# Substitutions in a minibinder against Nannocystis inorganic diphosphatase

The surface that the binder covered on Nannocystis inorganic diphosphatase was built around an exposed strand with helices on either side. It mixed hydrophobic side chains, charged groups and accessible backbone. The binder was a 78-residue design with two helices.

Target sequence: MARDRFARIPAFVADDVHVVIESPAGSRSKYKWDPALDAFTLHKVLPAGMAFPLEFGFVPGTKGADGDPLDALVLTDEPTFAGCLVRARLLGVMTAEQTAQGEEPVRNDRFLAVSAASRTYERLQGVQDISPRARTELEQFFVHYNELFGRRFRVLGMLGPEAARSLLEAGQK

Starting binder sequence: GEEEEEEKELKTKLIYQLVQAQEPLNDIKNELEKEEEKLDKLEKKAGGKEARKIRKMKRVLKEMKKPIEKELDKLASV

Computed backbone of the complex, before any changes:
Amino acid sequence: MARDRFARIPAFVADDVHVVIESPAGSRSKYKWDPALDAFTLHKVLPAGMAFPLEFGFVPGTKGADGDPLDALVLTDEPTFAGCLVRARLLGVMTAEQTAQGEEPVRNDRFLAVSAASRTYERLQGVQDISPRARTELEQFFVHYNELFGRRFRVLGMLGPEAARSLLEAGQK
Amino acid sequence: GEEEEEEKELKTKLIYQLVQAQEPLNDIKNELEKEEEKLDKLEKKAGGKEARKIRKMKRVLKEMKKPIEKELDKLASV
């Protein structure tokens, strides 16, 4: 009997992906799905003035190098909530490594997608359609975010939707 | 079957090569952006002639970034 409610949800729906939102855009709180407790827990609180720039969650049915499901950022017109399942179209992937103190670097990529329900972002085709400044700001958010919690986050680059799909497929369970 | 698995392995190898190609370009871009931030701070404190010299340096950094950003965009379209 499966205890994780989201583990049975497929990563892909046709050409789109599923993302379970953990921390909505604008949240100072980082929520985390805990399948053992069957609850979203308050994991961390960001300093005043710092908030998630996009919906942040995971792709169910996947496993990354750190043992957790693959992480995703979703462009939406409005914030959602922890546990919201969003069908999204891939825009690309921010490739990155995370290094905890005293440990070896591990890949810790951030997939980028746009909600299938979005009206604001429906014309975006890939990460190259996002301005270089906006891409840099997103990268720096995660660099600073990880630094606050004693981890190094090193951005390797950004790749488009075809590469993102291949990496996500490689992470399917 | 076996043919599909070999194709996935090849795609994965190619993607890792793209990540490797991106890494040094992204490192250089980030260093140029750090220098731009330093120059922004100095420009706010500078007056007249010194501010004009700083703005000229910022333009040079932007021109150095253009070809790097172009290559990163090519890789991001994959």

The binder's first helix lay along the target's strand from R154 to L159, reaching target L167 on one flank and E139 on the other. Its second helix met target R135 and G160. Each step altered the parent sequence, meaning the best binder up to that point. All structures and binding effects described here came from computation rather than measurement.

## Step 1: E23A

With E23A, the binder was predicted to bind the target more avidly. In the first helix, E23 had lain against target R154 and L156 and formed a salt bridge with R154. Alanine gave up that bridge, stayed against L156 and gained a backbone-to-backbone hydrogen bond with it. The smaller side chain may have let the helix settle closer to the strand. E23A was carried forward.

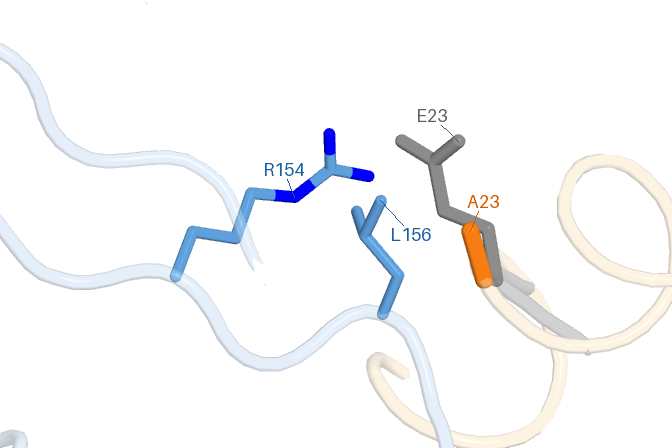
E23A beside target R154 and L156, with the old side chain in gray, the new one in orange and target residues in blue. Dashes in these pictures mark polar contacts in a single prediction; only those that persist from model to model count as bonds in the text.

## Step 2: T12L

Computed binding strength for the T12L variant was higher than for the parent sequence. T12, early in the first helix, had only grazed target A170. Leucine rested against target S166, L167 and A170, and binder Y16 also gained contact with L167. A longer, nonpolar side chain probably covered this largely hydrophobic helix face better. T12L was retained.

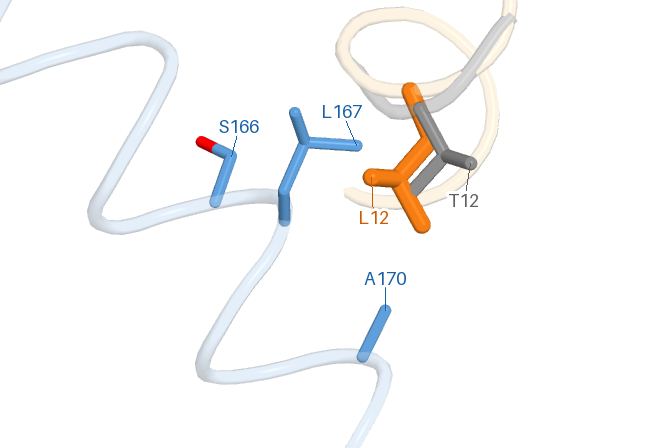
T12L with target S166, L167 and A170.

## Step 3: N26D

Carrying N26D, the binder was expected to bind far less readily. N26 had lain against target L156 and hydrogen-bonded to the backbone of V155. Aspartate lost both interactions and placed a negative charge near target E139. Repulsion, along with the cost of partly burying a carboxylate, was a plausible cause. The substitution was discarded.

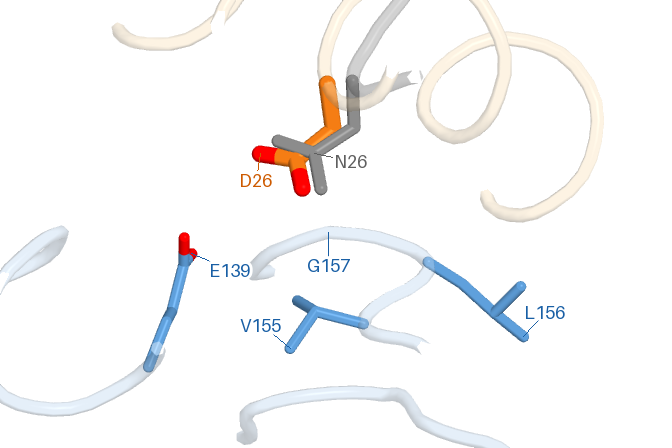
N26D among target E139, V155, L156 and G157.

## Step 4: D73N

With D73N, predicted binding remained much as before. The salt bridge from D73 in the second helix to target R135 became a hydrogen bond, and binder L12 lost contact with target S166. A neutral polar partner apparently served this arginine about as well as a charged one. The parent sequence kept D73.

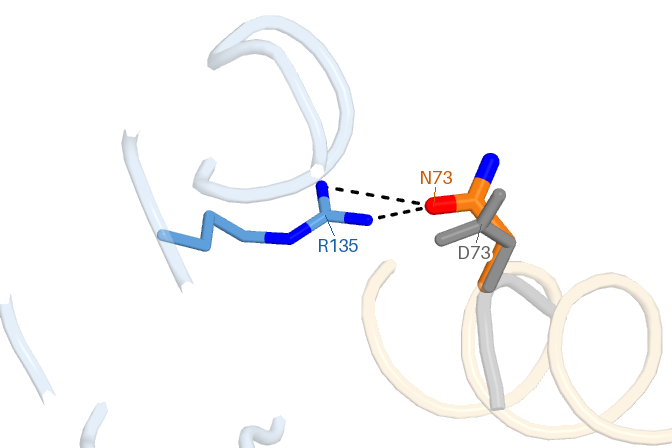
D73N and target R135.

## Step 5: L12H + V19E + D27E + V78R

Modelled affinity for L12H + V19E + D27E + V78R fell far below that of the parent sequence. The variant could not be placed reliably on the target, so its contacts were unknown. Previously, binder L12 had covered the patch around target L167, V19 had met target T95 and L156, D27 had paired with target R154, and the terminal V78 had made a backbone hydrogen bond with target A163. Putting polar groups at the hydrophobic positions 12 and 19 may have been costly, but no substitution was isolated. None was kept.

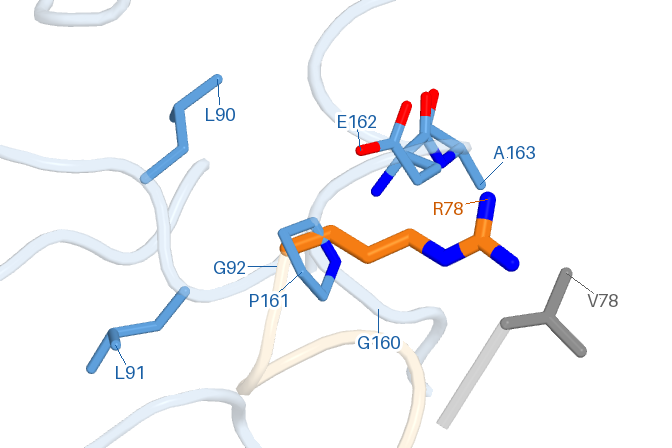
V78R, laid onto the earlier design's pose, near target L90 to G92 and G160 to A163.

## Step 6: M64K

Bearing M64K, the binder was predicted to engage the target more readily. Neither residue at this second-helix position made steady target contact. Elsewhere, binder E33 gained a hydrogen bond to target T136 and binder A76 met target L159, while binder K11, Y16 and S77 lost contact with target S166, L167 and Q128, respectively. These mixed changes did not explain the gain. M64K entered the parent sequence.

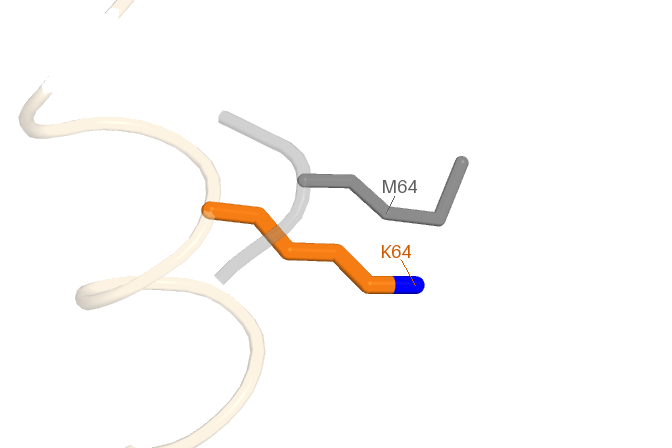
M64K, with no target residue close enough to be drawn.

## Step 7: D27E

With D27E, the binder was expected to bind about as avidly as before. Both acids formed a salt bridge from the first helix to target R154, whose flexible side chain could presumably accommodate the extra methylene group. D27 stayed.

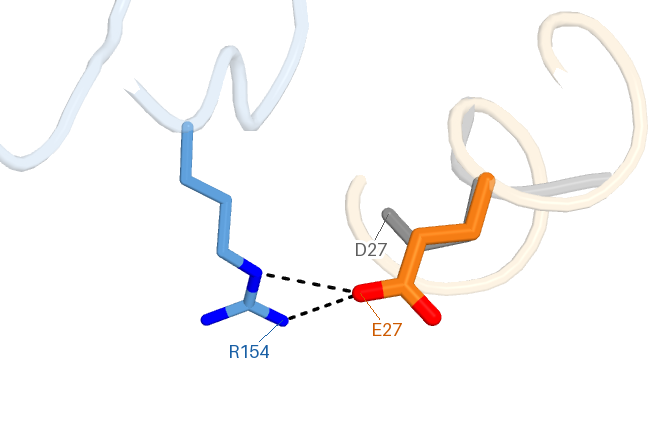
D27E and target R154.

## Step 8: L12I + Q22N + K29H + E69I

Predicted binding strength for L12I + Q22N + K29H + E69I was far lower than for the parent sequence. Binder Q22 had lain against target G157 and L159 and hydrogen-bonded to the M158 backbone, whereas the shorter asparagine only brushed the strand. I12 kept target S166 and L167 but missed A170. H29 touched target T136 in place of the salt bridge to E139, and I69 met target P132 as glutamate had.

Binder K11 gained a hydrogen bond to target S166, but the E33 bond to target T136 and the A76 contact with target L159 disappeared. Reduced reach at positions 12 and 22 may have contributed, although the effects could not be separated. The set was rejected.

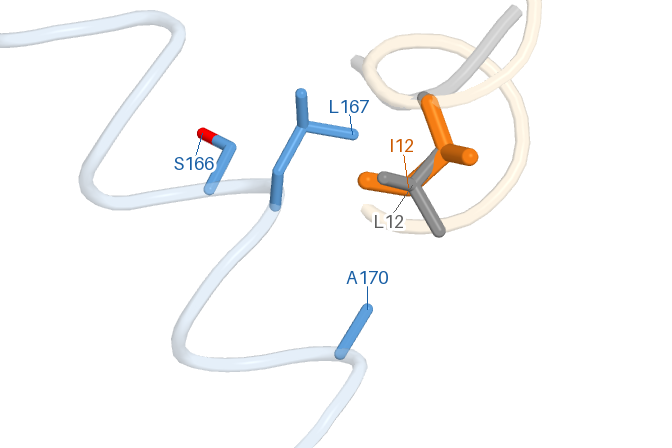
L12I with target S166, L167 and A170.

## Step 9: Q22K + D27L + K29P + E69H

Given Q22K + D27L + K29P + E69H, the binder was computed to bind far less readily. No dependable bound arrangement emerged. The replaced residues had supplied the hydrogen bond to target M158, salt bridges to target R154 and E139, and contact with target P132. Proline could also have distorted the first helix, since it lacks a backbone amide hydrogen. The cause remained unresolved, and the parent sequence stood.

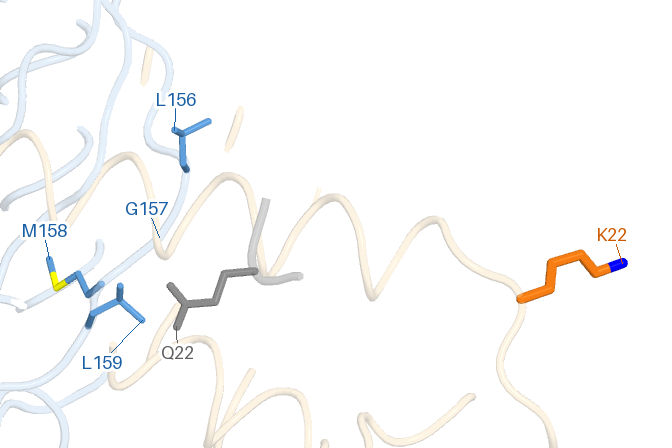
Q22K, laid onto the earlier design's pose, beside target L156 to L159.

## Step 10: K62E

With K62E, predicted avidity for the target was essentially unchanged. Neither side chain at this second-helix position touched the target steadily, which probably explained why reversing the charge mattered little. K62 was kept.

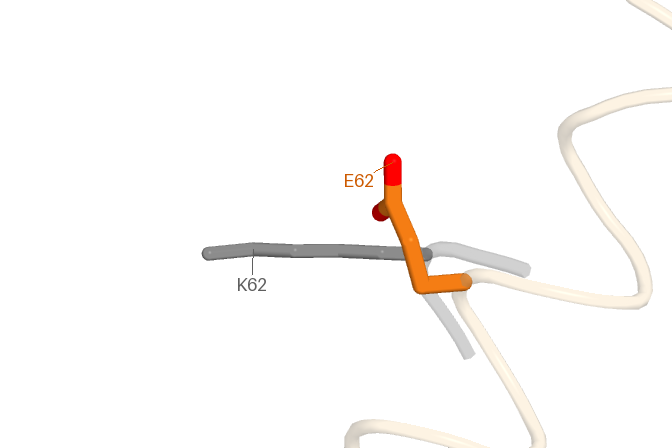
K62E, with no target residue near enough to be drawn.

## Step 11: Y16D + N26L + E33Q + S77H

Computed binding strength for Y16D + N26L + E33Q + S77H was about level with the parent sequence. D16 lost tyrosine's faint contacts with target R107 and L167, and Q33 lost the hydrogen bond to target T136. L26 rested on target V155 without asparagine's hydrogen bond, while H77 made fuller contact with target Q128. Binder K29 traded its salt bridge with target E139 for a hydrogen bond to T136, and binder Q22 lost contact with target L159.

Gains may have offset losses. Still, tolerance of leucine at position 26 suggested that N26D had suffered more from its charge than from the missing hydrogen bond. The set was not adopted.

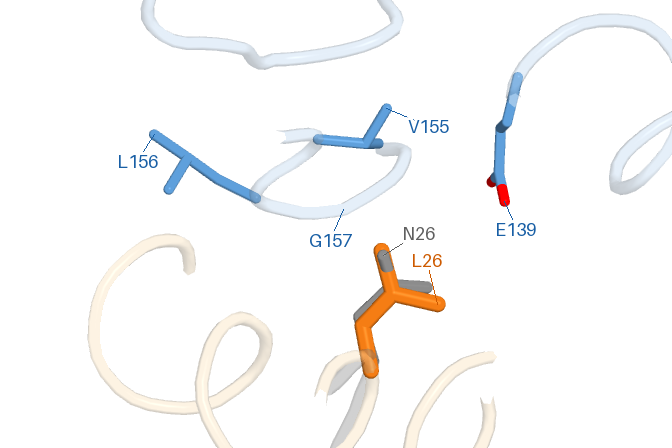
N26L among target E139, V155, L156 and G157.

## Step 12: E2G + Y16E + N30T + E69V

Carrying E2G + Y16E + N30T + E69V, the binder was expected to bind more readily. E16 formed a salt bridge with R107 in a target loop that tyrosine had only skimmed. V69 preserved contact with target P132 using a nonpolar side chain. T30 gave up marginal contacts with target E139 and Q140, and position 2 had no steady contact before or after.

Binder N26 gained contact with target V155, binder A76 lost target L159, and binder E33 came near the like-charged target E139. The new salt bridge was a plausible contributor, but was not tested alone. All four substitutions were carried forward.

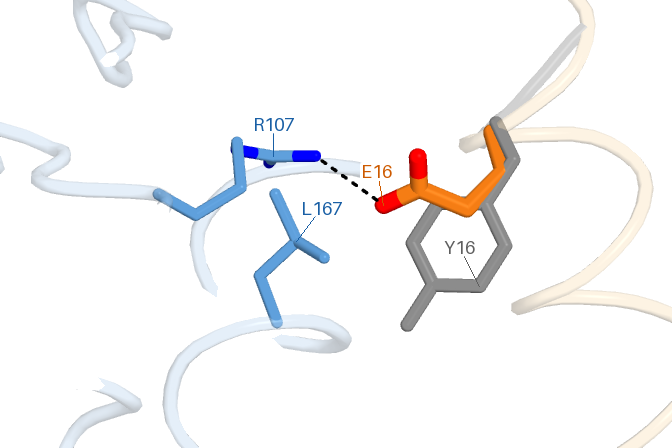
Y16E with target R107 and L167.

## Step 13: L10E

With L10E, the binder was predicted to bind much as before. Neither residue at this first-helix position held a target contact. Binder D73 and A76 gained contacts with target Q128 and L159, respectively, without evident benefit. The parent sequence retained L10.

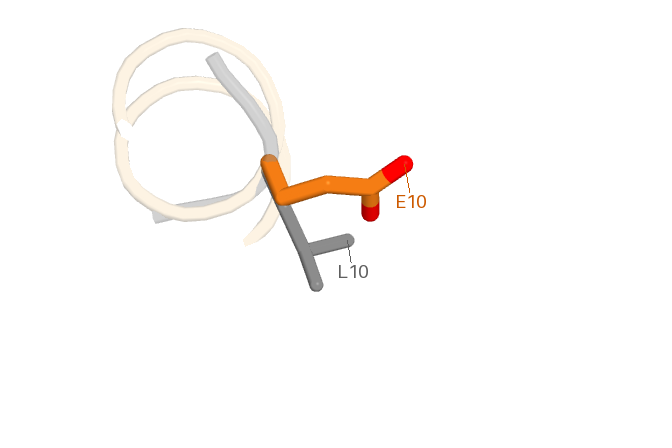
L10E, with no target residue within drawing range.

## Step 14: K11A + Q22H + A23I + D27Q

Modelled affinity for K11A + Q22H + A23I + D27Q was far below that of the parent sequence. Its position on the target was uncertain. Binder K11 had scarcely reached target S166, but Q22, A23 and D27 had held the target strand at M158, L156 and R154, respectively. Bulkier isoleucine may have obstructed the close approach at position 23, though the other changes could equally have been responsible. All were discarded.

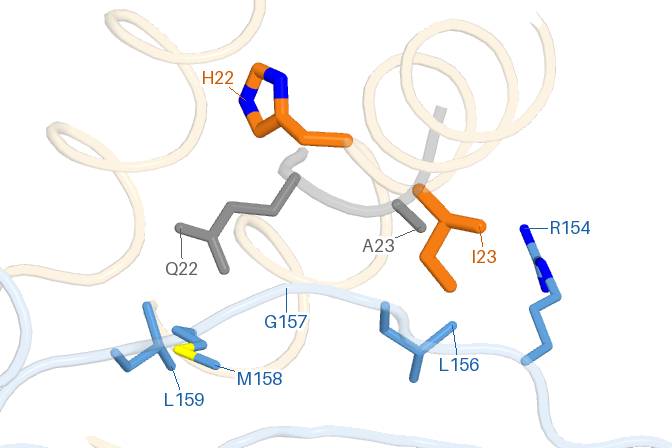
Q22H and A23I, laid onto the earlier design's pose, along target R154 and L156 to L159.

## Step 15: K11I + L12F + E16R + A76S

Bearing K11I + L12F + E16R + A76S, the binder was predicted to bind far less readily. The model gave no trustworthy placement. Arginine at position 16 would have faced target R107 with a like charge, and phenylalanine might have crowded leucine's site at target S166, L167 and A170. Binder K11 had made only slight contact, and A76 had bonded to target G160 through its backbone. No single cause was established, and the set was dropped.

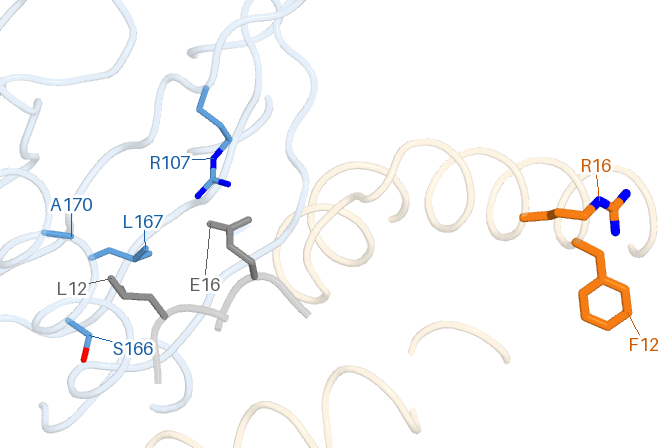
L12F and E16R, laid onto the earlier design's pose, near target R107, S166, L167 and A170.

## Step 16: A76G

With A76G, expected binding stayed about the same. Glycine, near the end of the second helix, preserved the backbone-to-backbone hydrogen bond with target G160, so the methyl group seemed dispensable. The parent sequence kept A76.

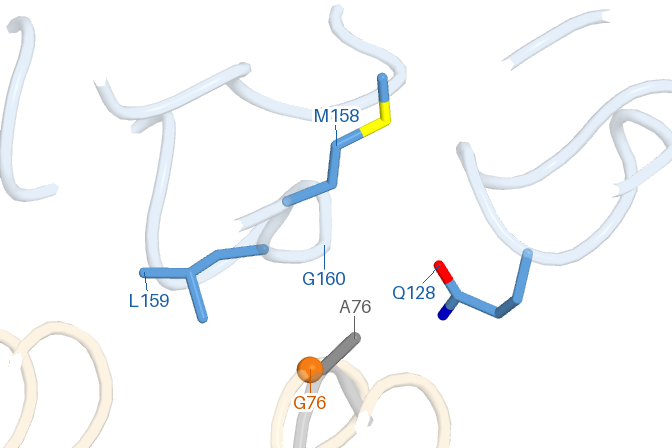
A76G near target Q128, M158, L159 and G160.

## The resulting design

The best design, from step 12, carried E2G + T12L + Y16E + E23A + N30T + M64K + E69V. It was predicted to bind far better than the starting binder, and its interface was modelled with confidence.

Final binder sequence: GGEEEEEKELKLKLIEQLVQAQAPLNDIKTELEKEEEKLDKLEKKAGGKEARKIRKMKRVLKEKKKPIVKELDKLASV

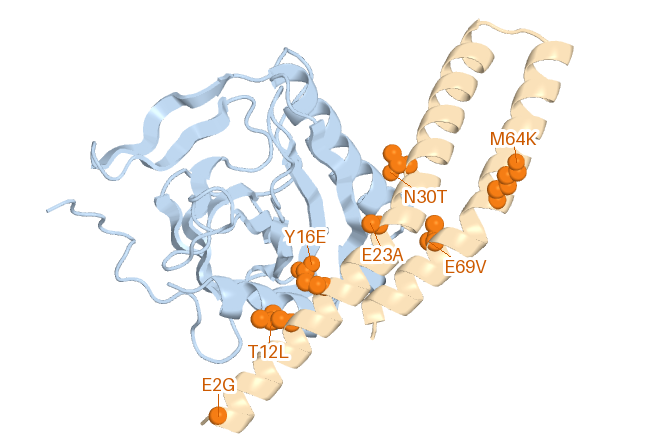
The whole final complex, with the target in pale blue, the binder in pale orange and side chains that differ from the start as orange spheres.

## What the predictions favored

The predictions favored a first helix lying close along the target strand. Small alanine suited binder position 23 beside target L156, and leucine suited position 12 at the target's S166, L167 and A170 patch. Binder I15, L18 and V19 supplied further nonpolar contact around target L167, L159 and L156. Binder Q22 bonded to the target M158 backbone, and every variant replacing it fared far worse, although always with other substitutions present.

Around this core, the favored design placed glutamate at position 16 opposite target R107, an acid at 27 opposite target R154, and lysine at 29 near target E139. On the second helix, V69 met target P132, either aspartate or asparagine at 73 served target R135, and position 76 bonded to target G160 through its backbone.

The clearest feature to avoid was aspartate at binder position 26, near target E139, where uncharged side chains were tolerated. Evidence from combined substitutions also argued, less firmly, against polar residues at 12 and 19, arginine at 16, bulk at 23 and proline within the first helix.